The starting design is a nanobody (VHH) set against a largely helical surface of a HEPN domain-containing protein from Thermococci.

Target: MVNLDELKVNAQEYLEDADYLYNKGHYNSALNLYFKALVAICDYIILRDTGKLPRNHTERFRILEEKYPDIYDIVDFHFNNYRKAYLMRATKEWVEVLKNDVHNLYSQL

Starting binder: QVQLQESGGGLVQAGGSLRLSCTYSGQTTFNRAIGWFRQAPGKERETVATIKLILGRTQYADAVKGRFTISRDNAKDTVYLEMNSLKPEDTAVYYCASLLRRGRDYEEENWGQGTQVTVSS

Predicted complex (target, then binder):
Amino acid sequence: MVNLDELKVNAQEYLEDADYLYNKGHYNSALNLYFKALVAICDYIILRDTGKLPRNHTERFRILEEKYPDIYDIVDFHFNNYRKAYLMRATKEWVEVLKNDVHNLYSQL
Amino acid sequence: QVQLQESGGGLVQAGGSLRLSCTYSGQTTFNRAIGWFRQAPGKERETVATIKLILGRTQYADAVKGRFTISRDNAKDTVYLEMNSLKPEDTAVYYCASLLRRGRDYEEENWGQGTQVTVSS
């Protein structure tokens, strides 16, 4: 089972790789990795505070909505853009907002 | 529970500037915001500006947009209200408060003691 240190390392690696892809203009790939970093950050917070790791996105969203509504709003907004990238290519604007939010949240761990 | 203390109020001429400070303790960013509120004599207390502690996102009352800026300094656990182009109608006691979100809305958690701002003609 992934522990707190491993979740933080995962988030850091996703962020570093996403930054590289963002700087190359690979916005779909960057979006995917920034979102994975966001998920790892959420799971870090949930595991730290509750001792439980969410098993899937549905459980994660339920816990966030109940216990961390400000984080929930951030994740929900970006999940909607993440899903739109399946249907159309991600824009620099979408990815930039996600990049800034994830870096900001990571810095608070 | 978050404890708050304001400073920086005073007397200033119309068109002038003041910077209010709100120092807070109980350092939890999740589900919390800091707000500046004001109350003039005989009027209801009104929201001036808020800043969400999780990402520092701000909101302003229409009456102060473009003139007031709320910001935070995480190193000092302090929220600032920079007030520029002050008008006599900005005269009020200014309060900072912590706001806690338990669902859709933020609700007042705790209040500072208030600081008087007086803007003369």

Every structure here is predicted, and every effect comes from a computed assessment of the interface, not a measurement. Numbering is sequential along each chain and follows no antibody scheme.

In the binder's CDR1, T29 hydrogen-bonds to target Q108, while F30 and N31 sit around target Y68. CDR2 places I54, L55 and R57 along the target helices bearing I74 and D101. From CDR3, R101 and Y106 reach target D70. Each step makes one change to the template, the best design so far.

## Step 1: R101N

Binder R101 rests on target P69 and forms salt bridges with D70 and D73. The R101N variant is dropped, with far weaker predicted binding. No reliable pose emerges, probably because short, neutral asparagine cannot replace those bridges.

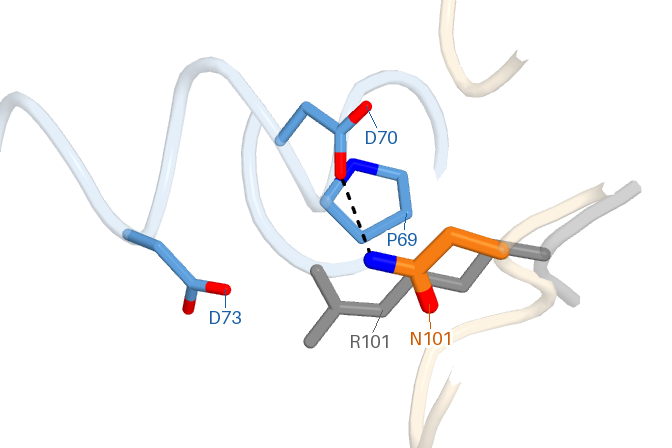
R101N near target P69, D70 and D73, with the old side chain gray, the new one orange and target residues blue. Each close-up shows one of several predicted models, with close polar atoms joined by dashes; the description keeps to bonds found in a majority of the models.

## Step 2: R101I

Isoleucine replaces the same salt-bridging arginine. The variant seems, in the model, to bind far less strongly than the template. Its placement is uncertain, suggesting that hydrophobic bulk is no substitute for charge here.

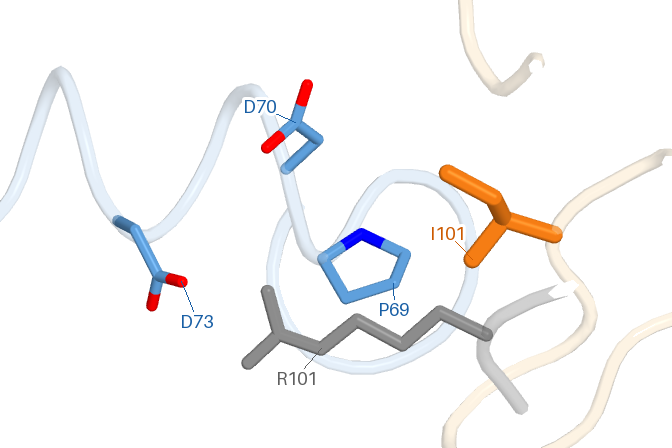
R101I near target P69, D70 and D73.

## Step 3: R102T

The neighbouring binder arginine, R102, has no steady target contact. For R102T, the computed verdict is inconsequential, and the template stays. Threonine makes no lasting contact either, which likely explains the indifference.

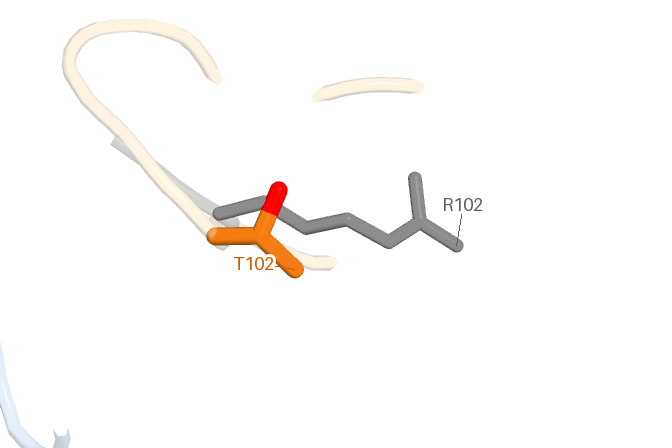
R102T, with no target residue close enough to draw.

## Step 4: L55Y

Binder L55 lies against target I74, D101, N104 and L105. The L55Y variant is discarded, as it is predicted to bind much worse. It finds no dependable pose; the ring's size or its hydroxyl could be responsible.

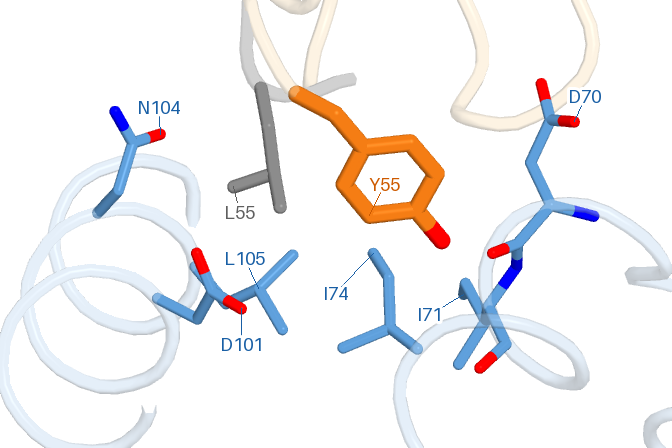
L55Y laid onto the template's pose, near target I74, D101, N104 and L105.

## Step 5: I54Q

Binder I54 nestles among target D70, I71, I74 and L105, and its backbone hydrogen-bonds to target Q108. Modelled binding of I54Q appears far weaker than the template's. The complex cannot be placed confidently, plausibly because a polar amide suits this mostly hydrophobic patch poorly.

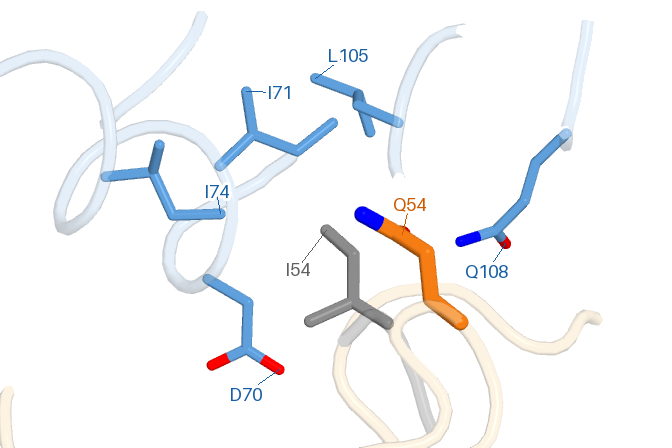
I54Q near target I71, I74, L105 and Q108.

## Step 6: R57F

Binder R57 forms a salt bridge with target D101. The predicted verdict on R57F is strongly detrimental. No trustworthy pose results, perhaps because phenylalanine offers the carboxylate neither a charge nor a hydrogen bond.

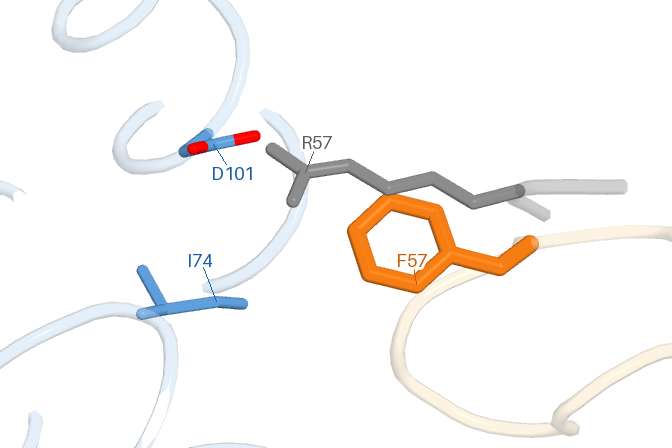
R57F near target I74 and D101.

## Step 7: F30R

Binder F30 presses against target I45, Y68 and I71. The F30R variant is rejected, with much poorer computed binding. Its docking is unresolved, and the likely cost is putting a charge where a ring covered hydrophobic side chains.

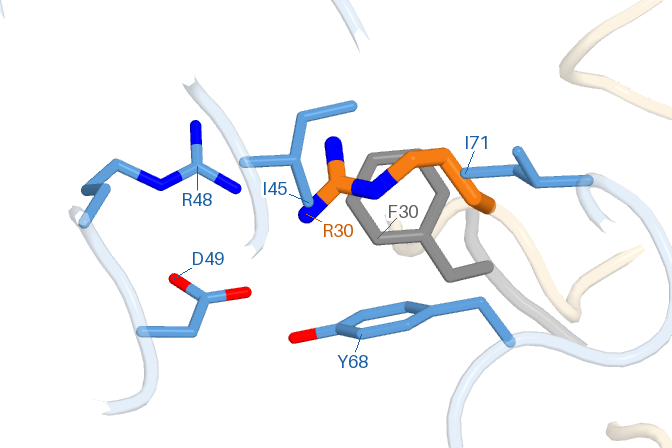
F30R near target I45, R48, Y68 and I71.

## Step 8: I54M

Methionine replaces binder I54 in its niche among target D70, I71, I74 and L105. The prediction suggests that I54M binds less strongly than the template. All those contacts survive, as does the backbone bond to target Q108, so they do not explain the loss. Branched isoleucine may simply fit more firmly than flexible methionine.

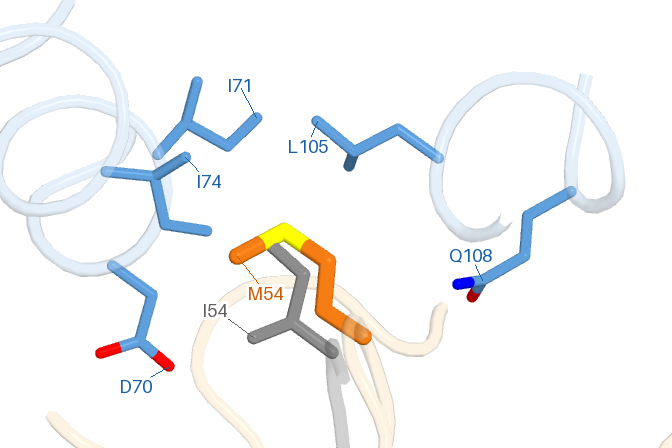
I54M near target I71, I74, L105 and Q108.

## Step 9: L55F

Binder L55, touching target I74, D101, N104 and L105, becomes phenylalanine. The computed verdict is beneficial, and L55F enters the template.

The ring keeps target I74, D101 and L105 and trades N104 for I71, probably filling the hydrophobic space between the helices more fully. Elsewhere, binder I54 gains packing against target Q108, and binder framework residue R72 hydrogen-bonds to target N104. Binder N31 loses its hydrogen bonds with target D70, and I54 its packing there.

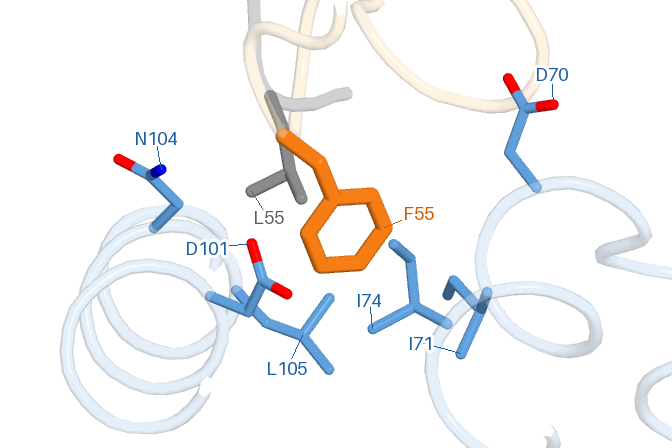
L55F near target I71, I74, D101 and L105.

## Step 10: G103D

Binder G103, in CDR3, only grazes target P69. The G103D variant is dropped, with far worse predicted binding. Aspartate grazes the same residue, so contacts offer no explanation. The loop may need glycine's flexibility, or the acidic target surface may repel the new charge.

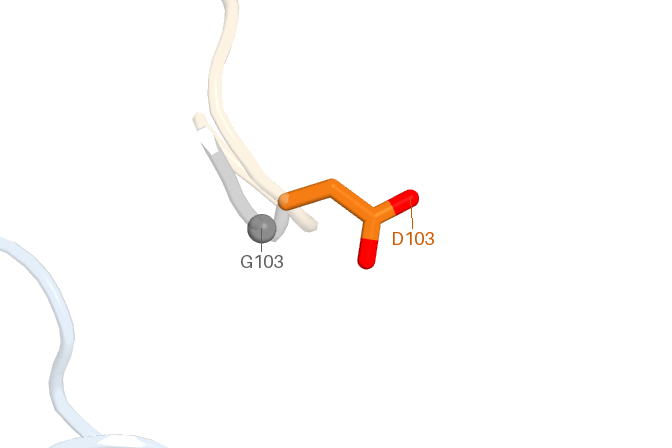
G103D, with no target residue close enough to draw.

## Step 11: N31K

Binder N31 now hydrogen-bonds to the backbone of target K67 and leans on P69. It seems from the model that N31K binds much less strongly than the template. No convincing pose appears; lysine is probably too long to reproduce that backbone bond.

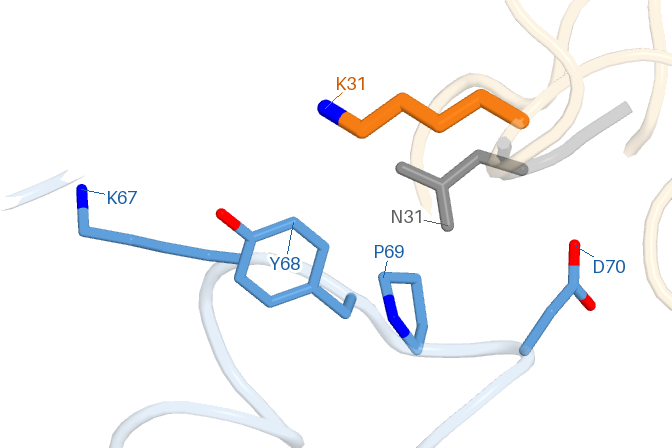
N31K near target K67, Y68, P69 and D70.

## Step 12: R57Y

Tyrosine replaces binder R57, the salt-bridge partner of target D101. The predicted verdict is favorable, and R57Y joins L55F in the template.

Y57 hydrogen-bonds to target D101 and packs against both it and I74, while binder F55 gains a backbone hydrogen bond to target N104. Tyrosine apparently adds packing while preserving a polar link. The contrast with R57F points to the hydroxyl, although that change was made on an earlier template.

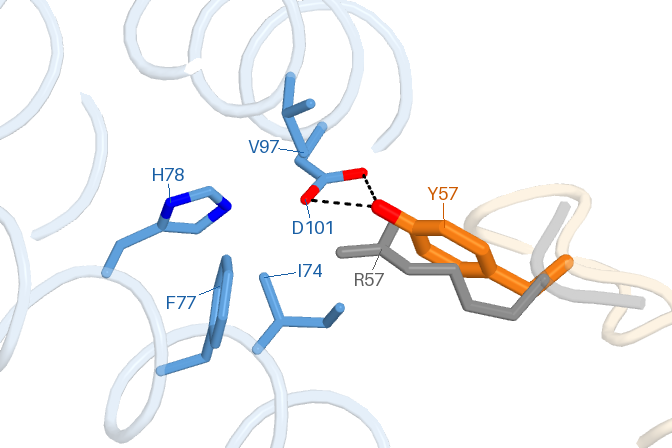
R57Y near target I74, F77, H78, V97 and D101.

## Step 13: R32H

Binder R32, in CDR1, just brushes target D70. The R32H variant is set aside, as it is expected to bind worse. Histidine has no stable target contact. Binder F30 and N31 gain packing, but T29 loses its bond to target Q108, so the cost may lie in a shifted CDR1 or in the lost positive charge.

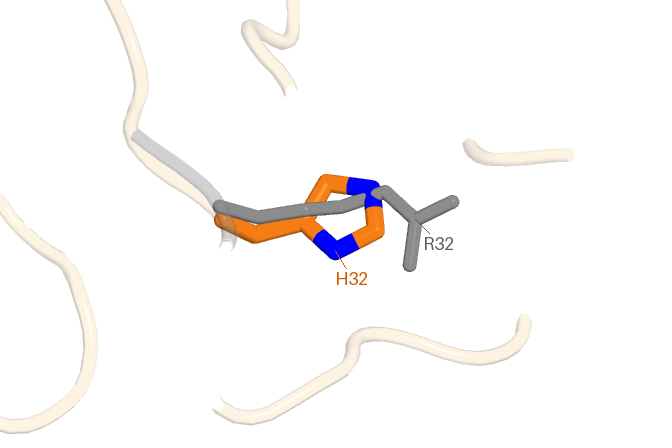
R32H, with no target residue close enough to draw.

## Step 14: F55Y

Binder F55 sits among target I71, I74, D101 and L105, and F55Y adds only a hydroxyl. Predicted binding looks far weaker than the template's, with no reliable pose. Since phenylalanine fits, both tyrosine results at this position suggest that the site cannot accommodate the polar tip.

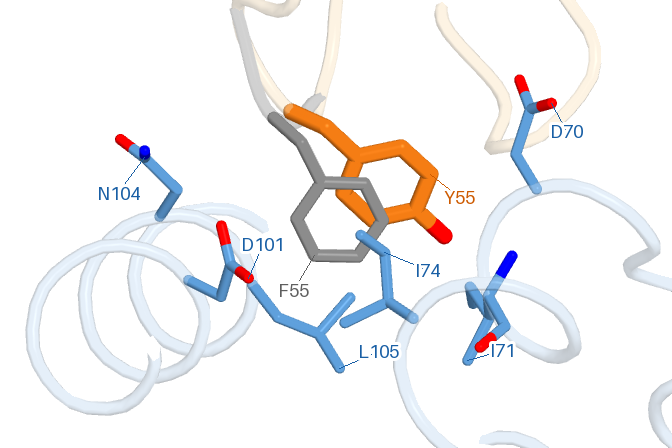
F55Y laid onto the template's pose, near target I71, I74, D101 and L105.

## Step 15: N31S

Serine shortens binder N31, which touches target P69 and bonds to the K67 backbone. The computed verdict is severely detrimental. S31 contacts target P69 and D70 but misses the backbone bond. Binder T29 also loses its bond to target Q108, and neither extra F30 packing nor a salt bridge from binder K52 to target D70 compensates. Asparagine seems to have a reach that serine and lysine both fail to match.

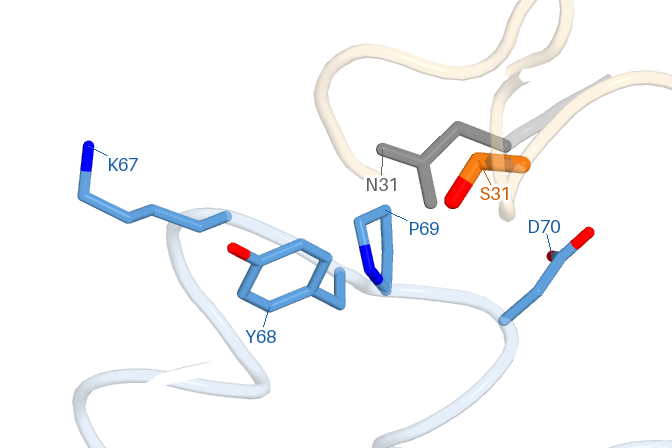
N31S near target K67, Y68, P69 and D70.

## Step 16: R101Y

Tyrosine replaces binder R101, which still engages target P69, D70 and D73. The variant is dropped, with weaker modelled binding. Y101 holds no steady contact, and binder Y106 loses its hydrogen bond to target D70, although binder N31 regains its bonds there. The missing salt bridges are again the likely cause.

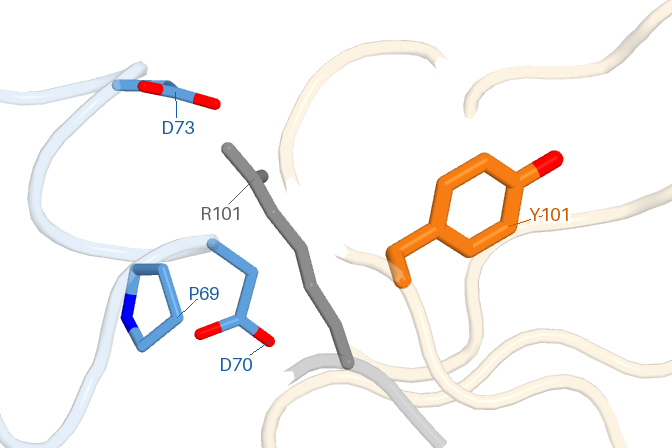
R101Y near target P69, D70 and D73.

## Step 17: F55L

Binder F55, against target I71, I74, D101 and L105, reverts to leucine with Y57 in place. The variant appears, by prediction, to bind far less strongly than the template. Leucine touches only target I74 and L105, its backbone bond to N104 is gone, and binder T29 loses its bond to target Q108. This supports the idea that the ring fills the site better.

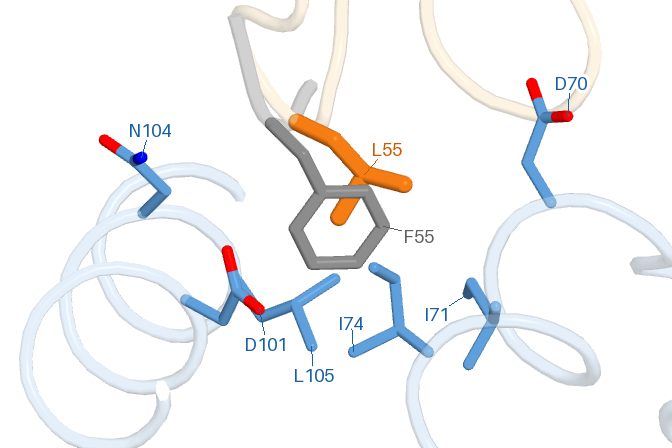
F55L near target I71, I74, D101 and L105.

## Step 18: R101G

Glycine removes the binder side chain that spans target P69, D70 and D73. The predicted verdict is heavily detrimental. G101 makes no persistent contact, and a new salt bridge from binder K52 to target D70 apparently cannot replace arginine's two.

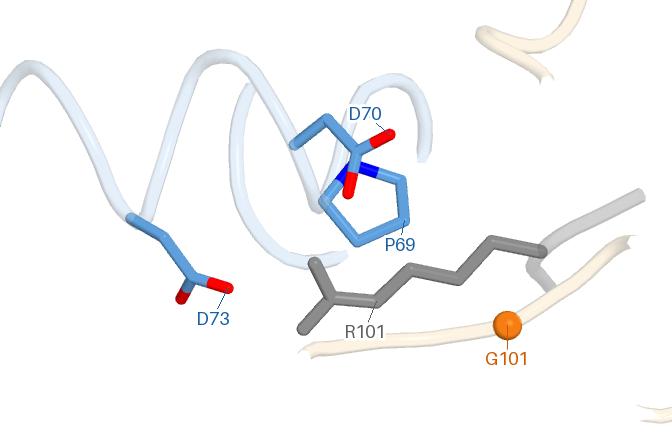
R101G near target P69, D70 and D73.

## Step 19: Y57Q

Binder Y57 lies against target I74 and D101 and hydrogen-bonds to the latter. The Y57Q variant is rejected, with far weaker expected binding. Its pose is uncertain. Glutamine can donate a hydrogen bond, but probably lacks the reach of tyrosine or arginine.

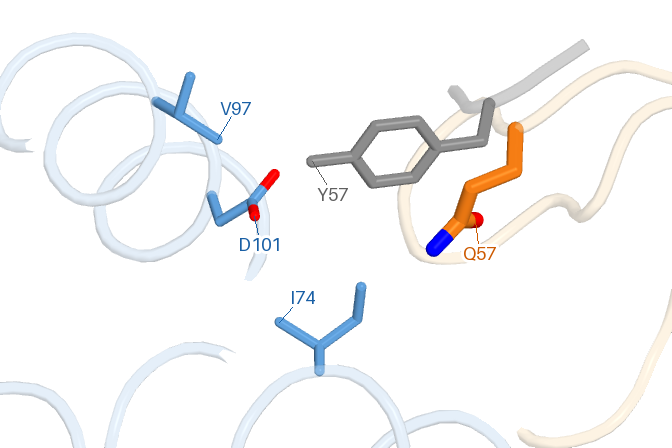
Y57Q near target I74, V97 and D101.

## The final design

The best design carries L55F and R57Y. It has a confidently modelled interface and is predicted to bind far better than the start.

Final binder: QVQLQESGGGLVQAGGSLRLSCTYSGQTTFNRAIGWFRQAPGKERETVATIKLIFGYTQYADAVKGRFTISRDNAKDTVYLEMNSLKPEDTAVYYCASLLRRGRDYEEENWGQGTQVTVSS

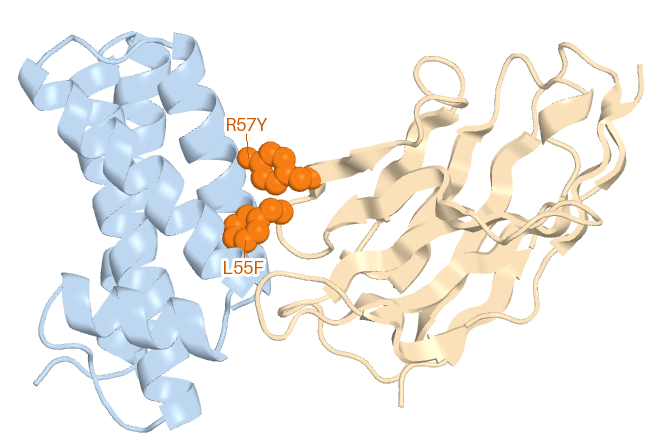
The final complex, with the target pale blue, the binder pale orange and the changed side chains as orange spheres.

## What this target wants

The predictions favor hydrophobic packing around target I71, I74 and L105, supplied by phenylalanine at binder positions 30 and 55 and isoleucine at 54. They disfavor the polar or charged replacements tried there, and even methionine at 54 or leucine at 55 falls short.

Around that core, they favor well-placed polar groups on the binder: tyrosine at 57 for target D101, asparagine at 31 for the target K67 backbone, and arginine at 101 for target D70 and D73. Binder position 102 tolerates threonine. The predictions argue against replacing R101 with a neutral residue, lengthening or shortening N31, and introducing phenylalanine or glutamine at 57, histidine at 32 or aspartate at 103.